The site on this DUF1353 domain-containing protein from Halomonas posed a mixed chemical problem: a binder had to accommodate backbone hydrogen-bonding groups, aromatic rings and charged side chains within one surface.

Target sequence: MQVEIPHRLLTTRAPSDAPAPWARHATRWMVASTWVVIADGKRFEIPVGFVFDGSSVPRLLWWLWPPGYAPAWEAACFHDWCYAFGYRRVSKRFADDAFRSIMLRQGARPWIARIFHAAVSRFGRGGW

Starting minibinder, 63 residues: QSEIVKLLKEDYKKYNNVYLEKDDDYGKQYLLILESDDVIKSYVLTYEEYVEAYKVYKELRRQ

A model of the two together, with the target as the first chain:
Amino acid sequence: MQVEIPHRLLTTRAPSDAPAPWARHATRWMVASTWVVIADGKRFEIPVGFVFDGSSVPRLLWWLWPPGYAPAWEAACFHDWCYAFGYRRVSKRFADDAFRSIMLRQGARPWIARIFHAAVSRFGRGGW
Amino acid sequence: QSEIVKLLKEDYKKYNNVYLEKDDDYGKQYLLILESDDVIKSYVLTYEEYVEAYKVYKELRRQ
């Protein structure tokens, strides 16, 4: 999959009054400036204020690759959006392929990106 | 009426698809999604904006 990201994802910690009690991760992030992902020629605008925590990704992967593994975090933002909100417009395969492609573009080692892709493909469940 | 309701009323016919979505997994996150051929825009809504937008959306779909 061809992916272009004109600007880095900018985030802040999600406000304490954002919904939290069922979050799968301790930290929730909020998009601080509208973030653009161009995947296979289609432009996606992920909005300022969007809250994500990587819940679309199996939790075991975050335990294996700690939060300092930045390439997975940008990929998780887009993947959370697709799984929770984009599922009527994009396929699960599109979302999962984009996850891997974003990871690779952001400097992930290829074998790590393949593990994340395999895990979300097998165990990830969105609105489909 | 809110800016989001104005946006929806003005731009509904300009887009191929319009979706109002909520995410139960994140508990009360609400999005307006506007799709054209090559672009998908989205906006985060407050609960109040979502309720207003939903009423307007239902009226627009009946037309």
């Amino acid at each position: 999959m061809q992916v272009e990201i004109p600007h880095r994802l900018l985030t802040t910690r999600a406000p304490s009054d954002a919904p939290a009690p069922w979050a799968r991760h301790a930290t929730r992030w909020m998009v601080a400036s509208t973030w653009v992902v161009i995947a296979d020629g289609k432009r996606f605008e992920i909005p300022v204020g969007f809250v994500f925590d990587g819940s679309s990704v199996p939790r075991l992967l975050w335990w294996l690759w700690p939060p300092g593994y930045a390439p997975a975090w940008e990929a998780a933002c887009f993947h959370d959006w697709c799984y929770a909100f984009g599922y009527r417009r994009v396929s699960k395969r599109f979302a999962d392929d984009a996850f891997r492609s974003i990871m690779l573009r952001q400097g992930a080692r290829p074998w790590i990106a393949r593990i994340f892709h395999a895990a979300v493909s097998r165990f990830g469940r969105g609105g489909w | 009426q809110s800016e989001i309701v104005k946006l929806l009323k003005e731009d509904y016919k300009k887009y191929n698809n319009v979706y109002l979505e909520k995410d139960d997994d994140y508990g009360k996150q609400y999005l307006l999604i506007l799709e054209s051929d090559d672009v998908i825009k989205s906006y985060v809504l407050t609960y109040e904006e979502y309720v207003e937008a939903y009423k307007v959306y239902k009226e627009l779909r009946r037309q």

All structures and outcomes described here were computed from models of the interface, not measured. Each trial altered the working design, the best sequence up to that point.

Relative to the starting design, K22M with D38A gave an equivalent predicted binder. Position 22 only grazed target F85 as either residue. Loop position 38 kept its main-chain hydrogen bond to target R43, a bond that needs no particular side chain. Neither substitution was kept.

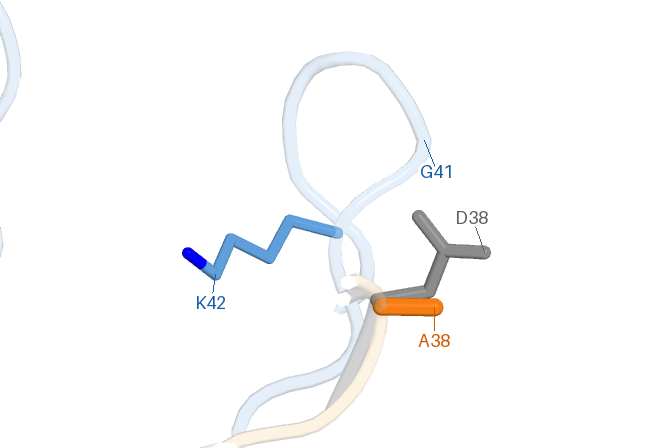
D38A beside target G41 and K42, with the old side chain gray, the new one orange and target residues blue. Only one of the repeated predictions is pictured each time, with dashes for its possible hydrogen bonds; the text goes by what most predictions agree on, which may be fewer bonds.

With E21T and E35R, predicted affinity fell sharply. Binder E21 had formed a salt bridge with target R88 and a hydrogen bond with Y87, while binder E35 had paired with target R89. The variant could not be placed reliably and was discarded. Removing two negative charges and adding a positive one near arginines was probably costly, although the two effects could not be separated.

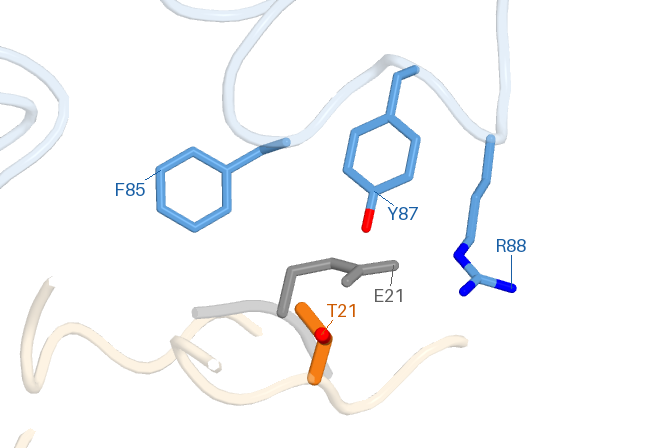
E21T with target F85, Y87 and R88.

L31Q left the binder weaker in prediction and was rejected. The leucine, on the binder's second strand, had rested against F85 on a target helix. No dependable arrangement emerged for glutamine, whose polar amide was presumably a poor partner for that ring.

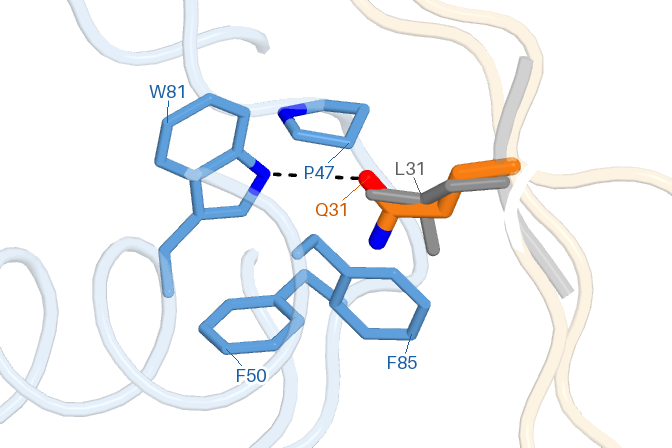
L31Q with target P47, F50, W81 and F85.

The K41A variant's predicted engagement remained about steady. The lysine had lain against target E45, whereas alanine met target L10 in a different binding arrangement. The tie therefore said little about the original contact, and lysine stayed.

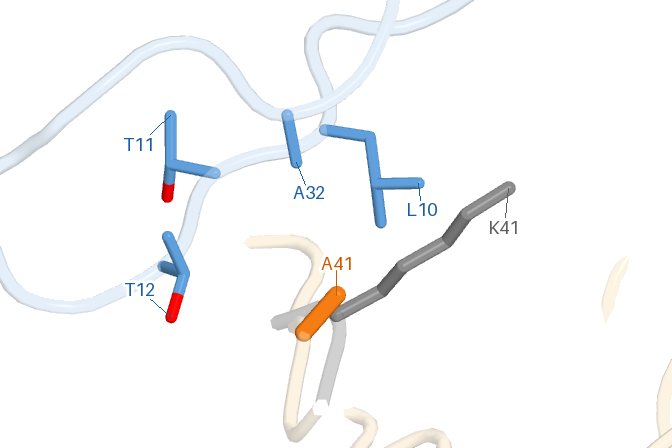
K41A with target L10, T11, T12 and A32, the old binder overlaid on the new pose.

Relative to the working design, Y26L made a comparable predicted binder and was not adopted. The loop tyrosine had leaned on target S55; leucine only brushed W22, D53 and S55. The tyrosine contact apparently contributed little.

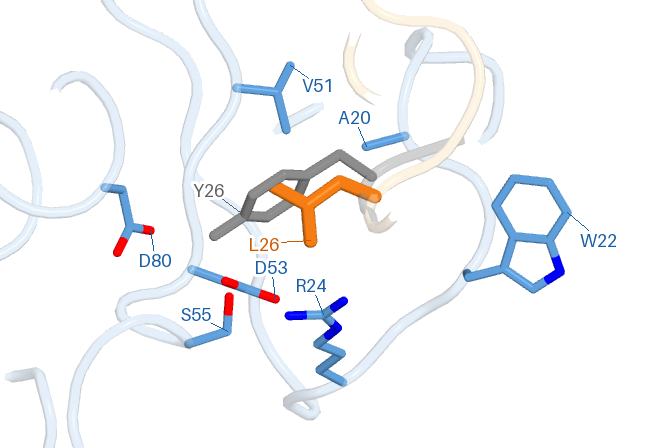
Y26L with target residues including W22, D53 and S55.

With S42T, modelled affinity dropped steeply, so serine was retained. On the binder's third strand, S42 had hydrogen-bonded to the backbone of target E45 and to W81, fitting against P47 and W81. Threonine preserves the hydroxyl but adds a methyl group. The variant had no reliable placement, suggesting that this position lacked room for the branch.

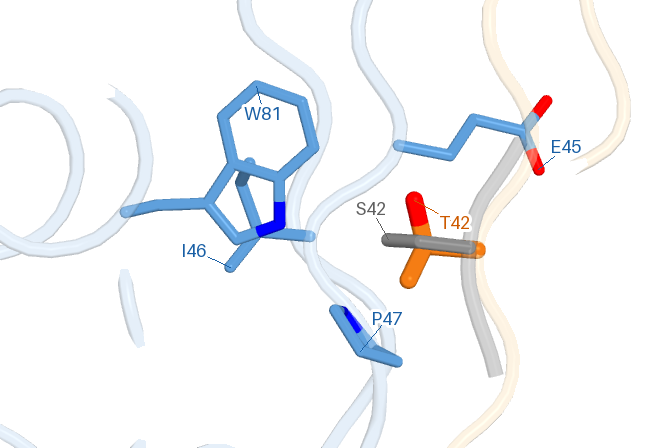
S42T with target E45, I46, P47 and W81.

L31F left a weaker predicted binder, with an uncertain position on the target, and was dropped. Phenylalanine is hydrophobic like the leucine that had touched target F85, so its bulk or shape was the likelier difficulty.

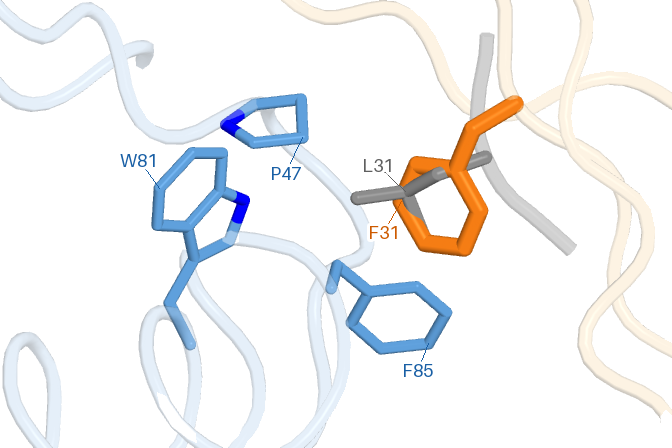
L31F with target P47, W81 and F85.

The D25G variant's computed engagement held roughly level. The loop aspartate had just reached target W22, and glycine made no lasting contact, so little was lost. The working design kept D25.

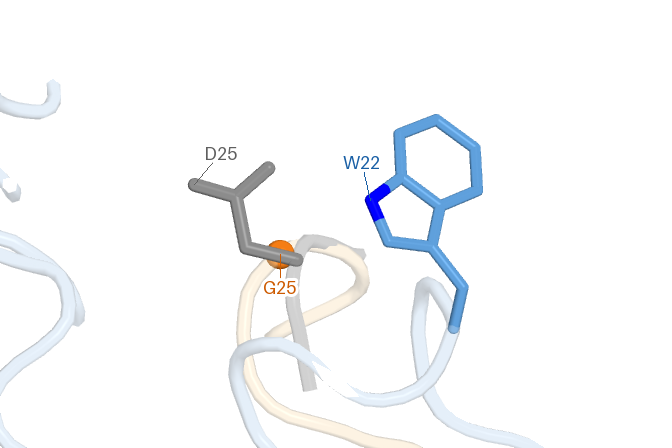
D25G with target W22.

Compared with the working design, D23Y with E35D made a poorer predicted binder, and both were set aside. Binder D23 had lain against target A84 and F85, and binder E35 had bridged to target R89. The new contacts were uncertain. Tyrosine may have crowded the helix, or the shorter aspartate may have reached the arginine less well.

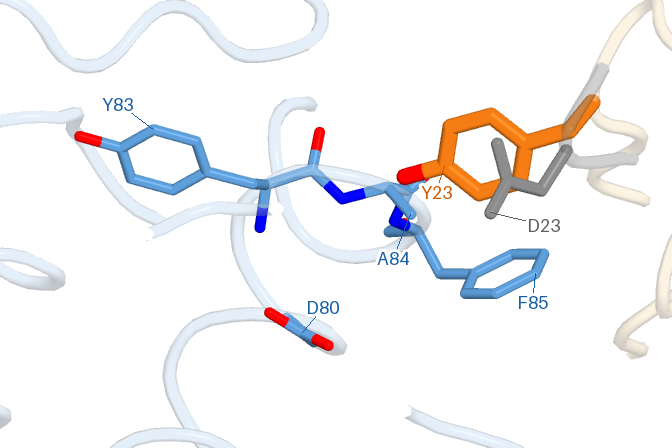
D23Y overlaid on the earlier pose, with target D80, Y83, A84 and F85.

With I40W, expected affinity fell greatly, and the substitution was rejected. Isoleucine had sat among target K42, F44, W81 and R89 while its backbone bonded to R43 and E45. Tryptophan yielded no trustworthy complex, plausibly because its large ring could not fit without disturbing that strand pairing.

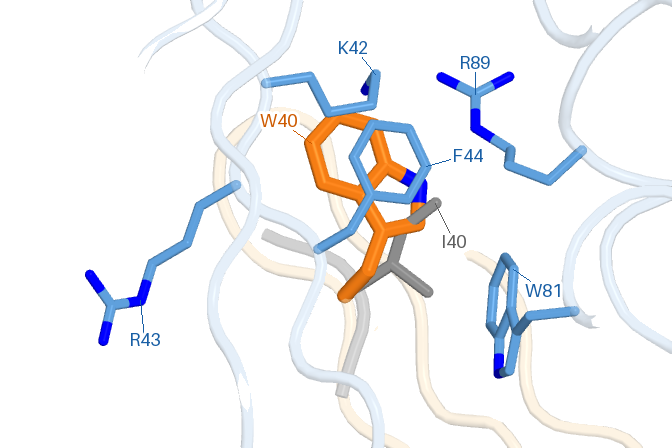
I40W overlaid on the earlier pose, with target K42, R43, F44, W81 and R89.

Y26N left the binder stronger in prediction and entered the working design. The loop residue exchanged its contact with target S55 for one with W22. Since leucine had changed little, removing tyrosine seemed insufficient by itself; the compact amide may have settled better against the tryptophan.

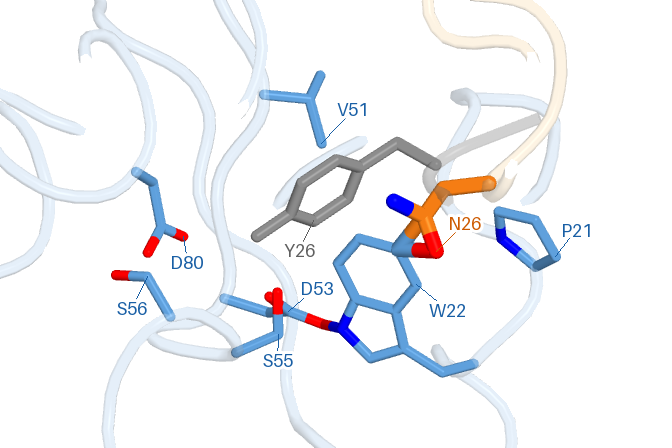
Y26N with target residues including W22, D53 and S55.

The K28P variant's predicted engagement faded, so lysine remained. It had only skimmed target P19, and proline made no persistent contact. So small a loss hardly explained the result, though proline may have constrained the binder's loop unfavorably.

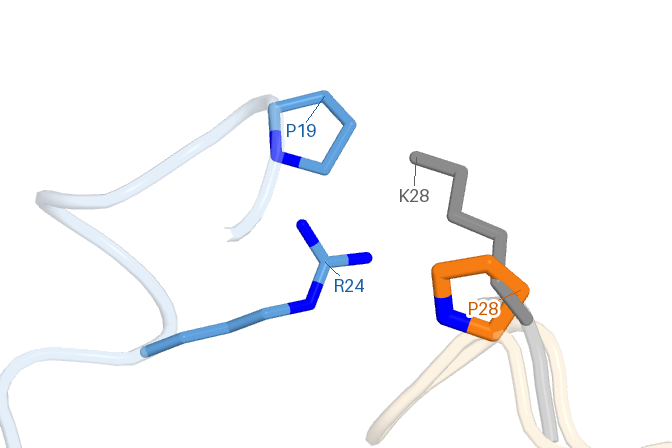
K28P with target P19 and R24.

Relative to the working design, Q29M made a poorer modelled binder and was not kept. Methionine still touched target F50, V51 and F85, but lost glutamine's contact with P19 and its hydrogen bond to the V51 backbone. A thioether cannot replace an amide's hydrogen bonding, which probably accounted for the decline.

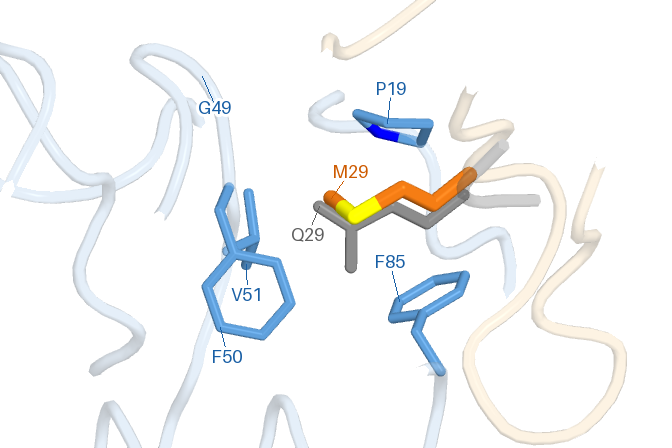
Q29M with target P19, G49, F50, V51 and F85.

With E35N and I40L, predicted affinity rose, and both were carried forward. At position 35, salt bridges to target K42 and R89 gave way to a hydrogen bond with K42, while contact with R89 persisted. Leucine preserved the backbone bonds at position 40 and the packing against target F44, W81 and R89, though not K42. Elsewhere, binder N17 gained contact with target R89, binder S36 gained a backbone hydrogen bond to target K42, and binder Q29 lost target F50. The benefit may have come from this wider adjustment and could not be assigned to either substitution alone.

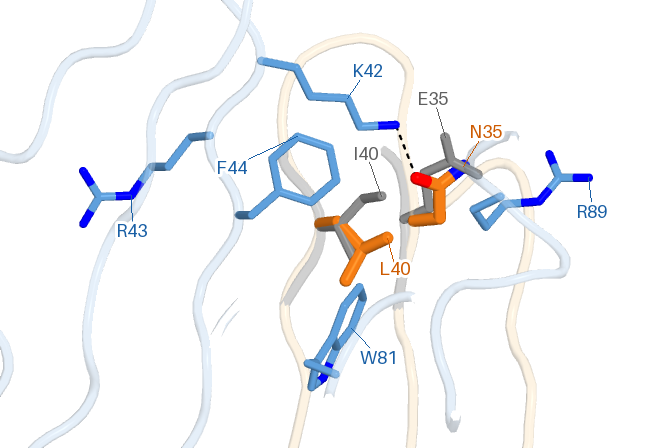
I40L and E35N with target K42, R43, F44, W81 and R89.

L31A left a stronger predicted binder and was adopted. Alanine still touched target F85, although binder I33 no longer did, and binder E21 gained packing and regained a hydrogen bond with target Y87. Taken with the glutamine and phenylalanine results, this suggested that a small nonpolar residue let the binder's strands seat better against the target.

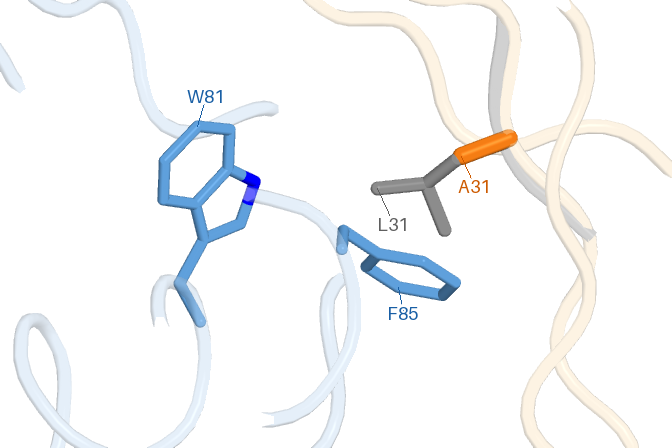
L31A with target W81 and F85.

The V44A variant's modelled engagement faded severely, and valine was retained. On the third strand it had covered target P47, G49 and F50; with alanine, no secure placement was found. Here, trimming the side chain probably removed necessary hydrophobic contact.

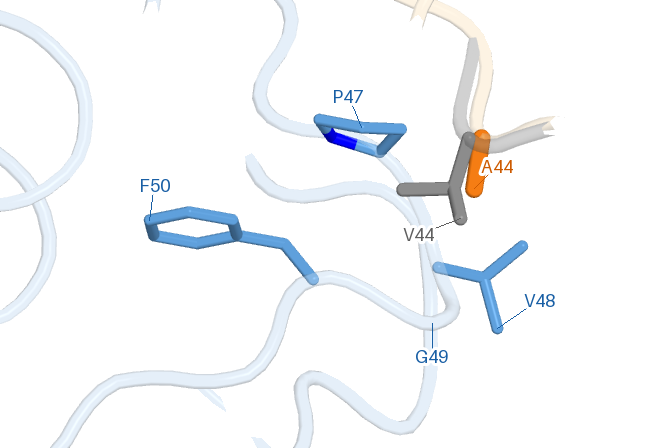
V44A overlaid on the earlier pose, with target P47, V48, G49 and F50.

Against the working design, D25A with V39I gave an equivalent predicted binder, and neither was kept. Position 25 had no stable target contact before or after. Isoleucine lay against target R43 as valine had, with no evident gain from its extra carbon.

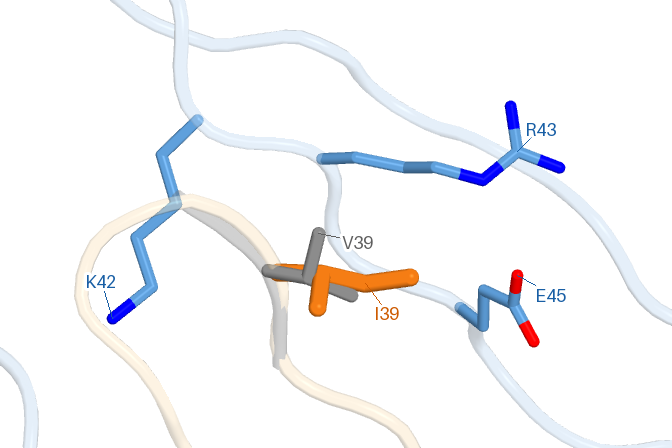
V39I with target K42, R43 and E45.

With Y19H and E21Y, computed affinity fell sharply, and the pair was discarded. Binder Y19 had rested on target R88 and R89, and binder E21 had engaged target F85, Y87 and R88. The variant's placement was unresolved. Both trials that removed E21 fared badly, pointing to its salt bridge, but neither changed it alone.

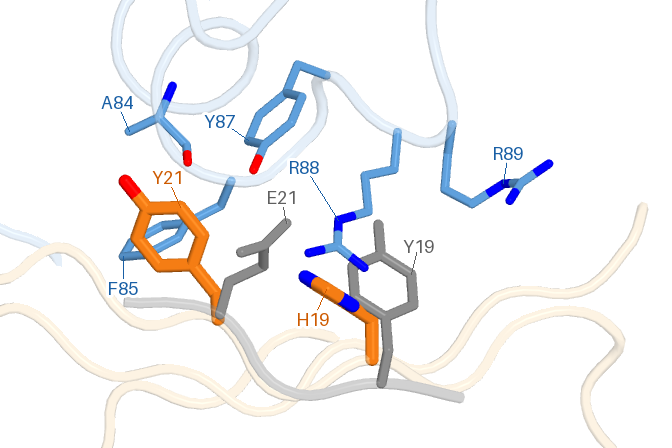
E21Y and Y19H overlaid on the earlier pose, with target A84, F85, Y87, R88 and R89.

The best design overall carried Y26N, L31A, E35N and I40L, and was predicted to bind far better than the start, with a confidently modelled interface.

Final sequence: QSEIVKLLKEDYKKYNNVYLEKDDDNGKQYALILNSDDVLKSYVLTYEEYVEAYKVYKELRRQ

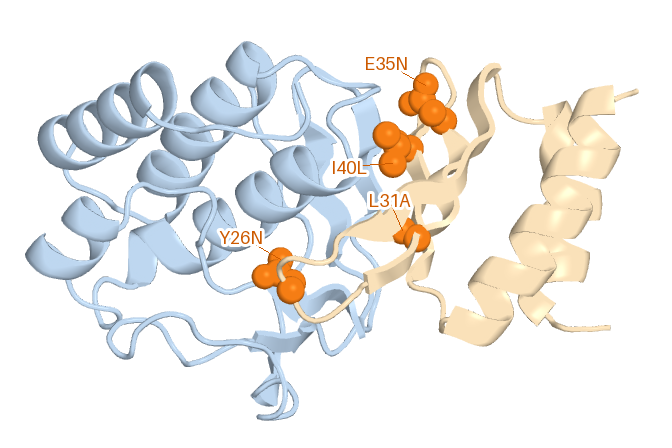
The final complex, with the target pale blue, the binder pale orange and side chains that differ from the start as orange spheres.

The predictions favored a binder whose residues 38 to 42 hydrogen-bonded along the backbone of target R43 and E45, with closely sized side chains on that strand. Position 40 suited leucine or isoleucine against target F44 and W81, position 42 serine beside W81, and position 44 valine over P47 and F50. On the second strand, they favored alanine at 31 against target F85 and glutamine at 29 for the target V51 backbone. Binder Y19 and E21 met the target's arginine-bearing loop and binder N35 met target K42, although these were tested only in paired substitutions. Asparagine was preferred at binder position 26, even though its contact was not among the main ones in the final complex. The changes to avoid were added bulk at 31, 40 or 42, glutamine at 31, a smaller residue at 44, proline at 28, loss of the amide at 29 and, probably, loss of the negative charge at 21.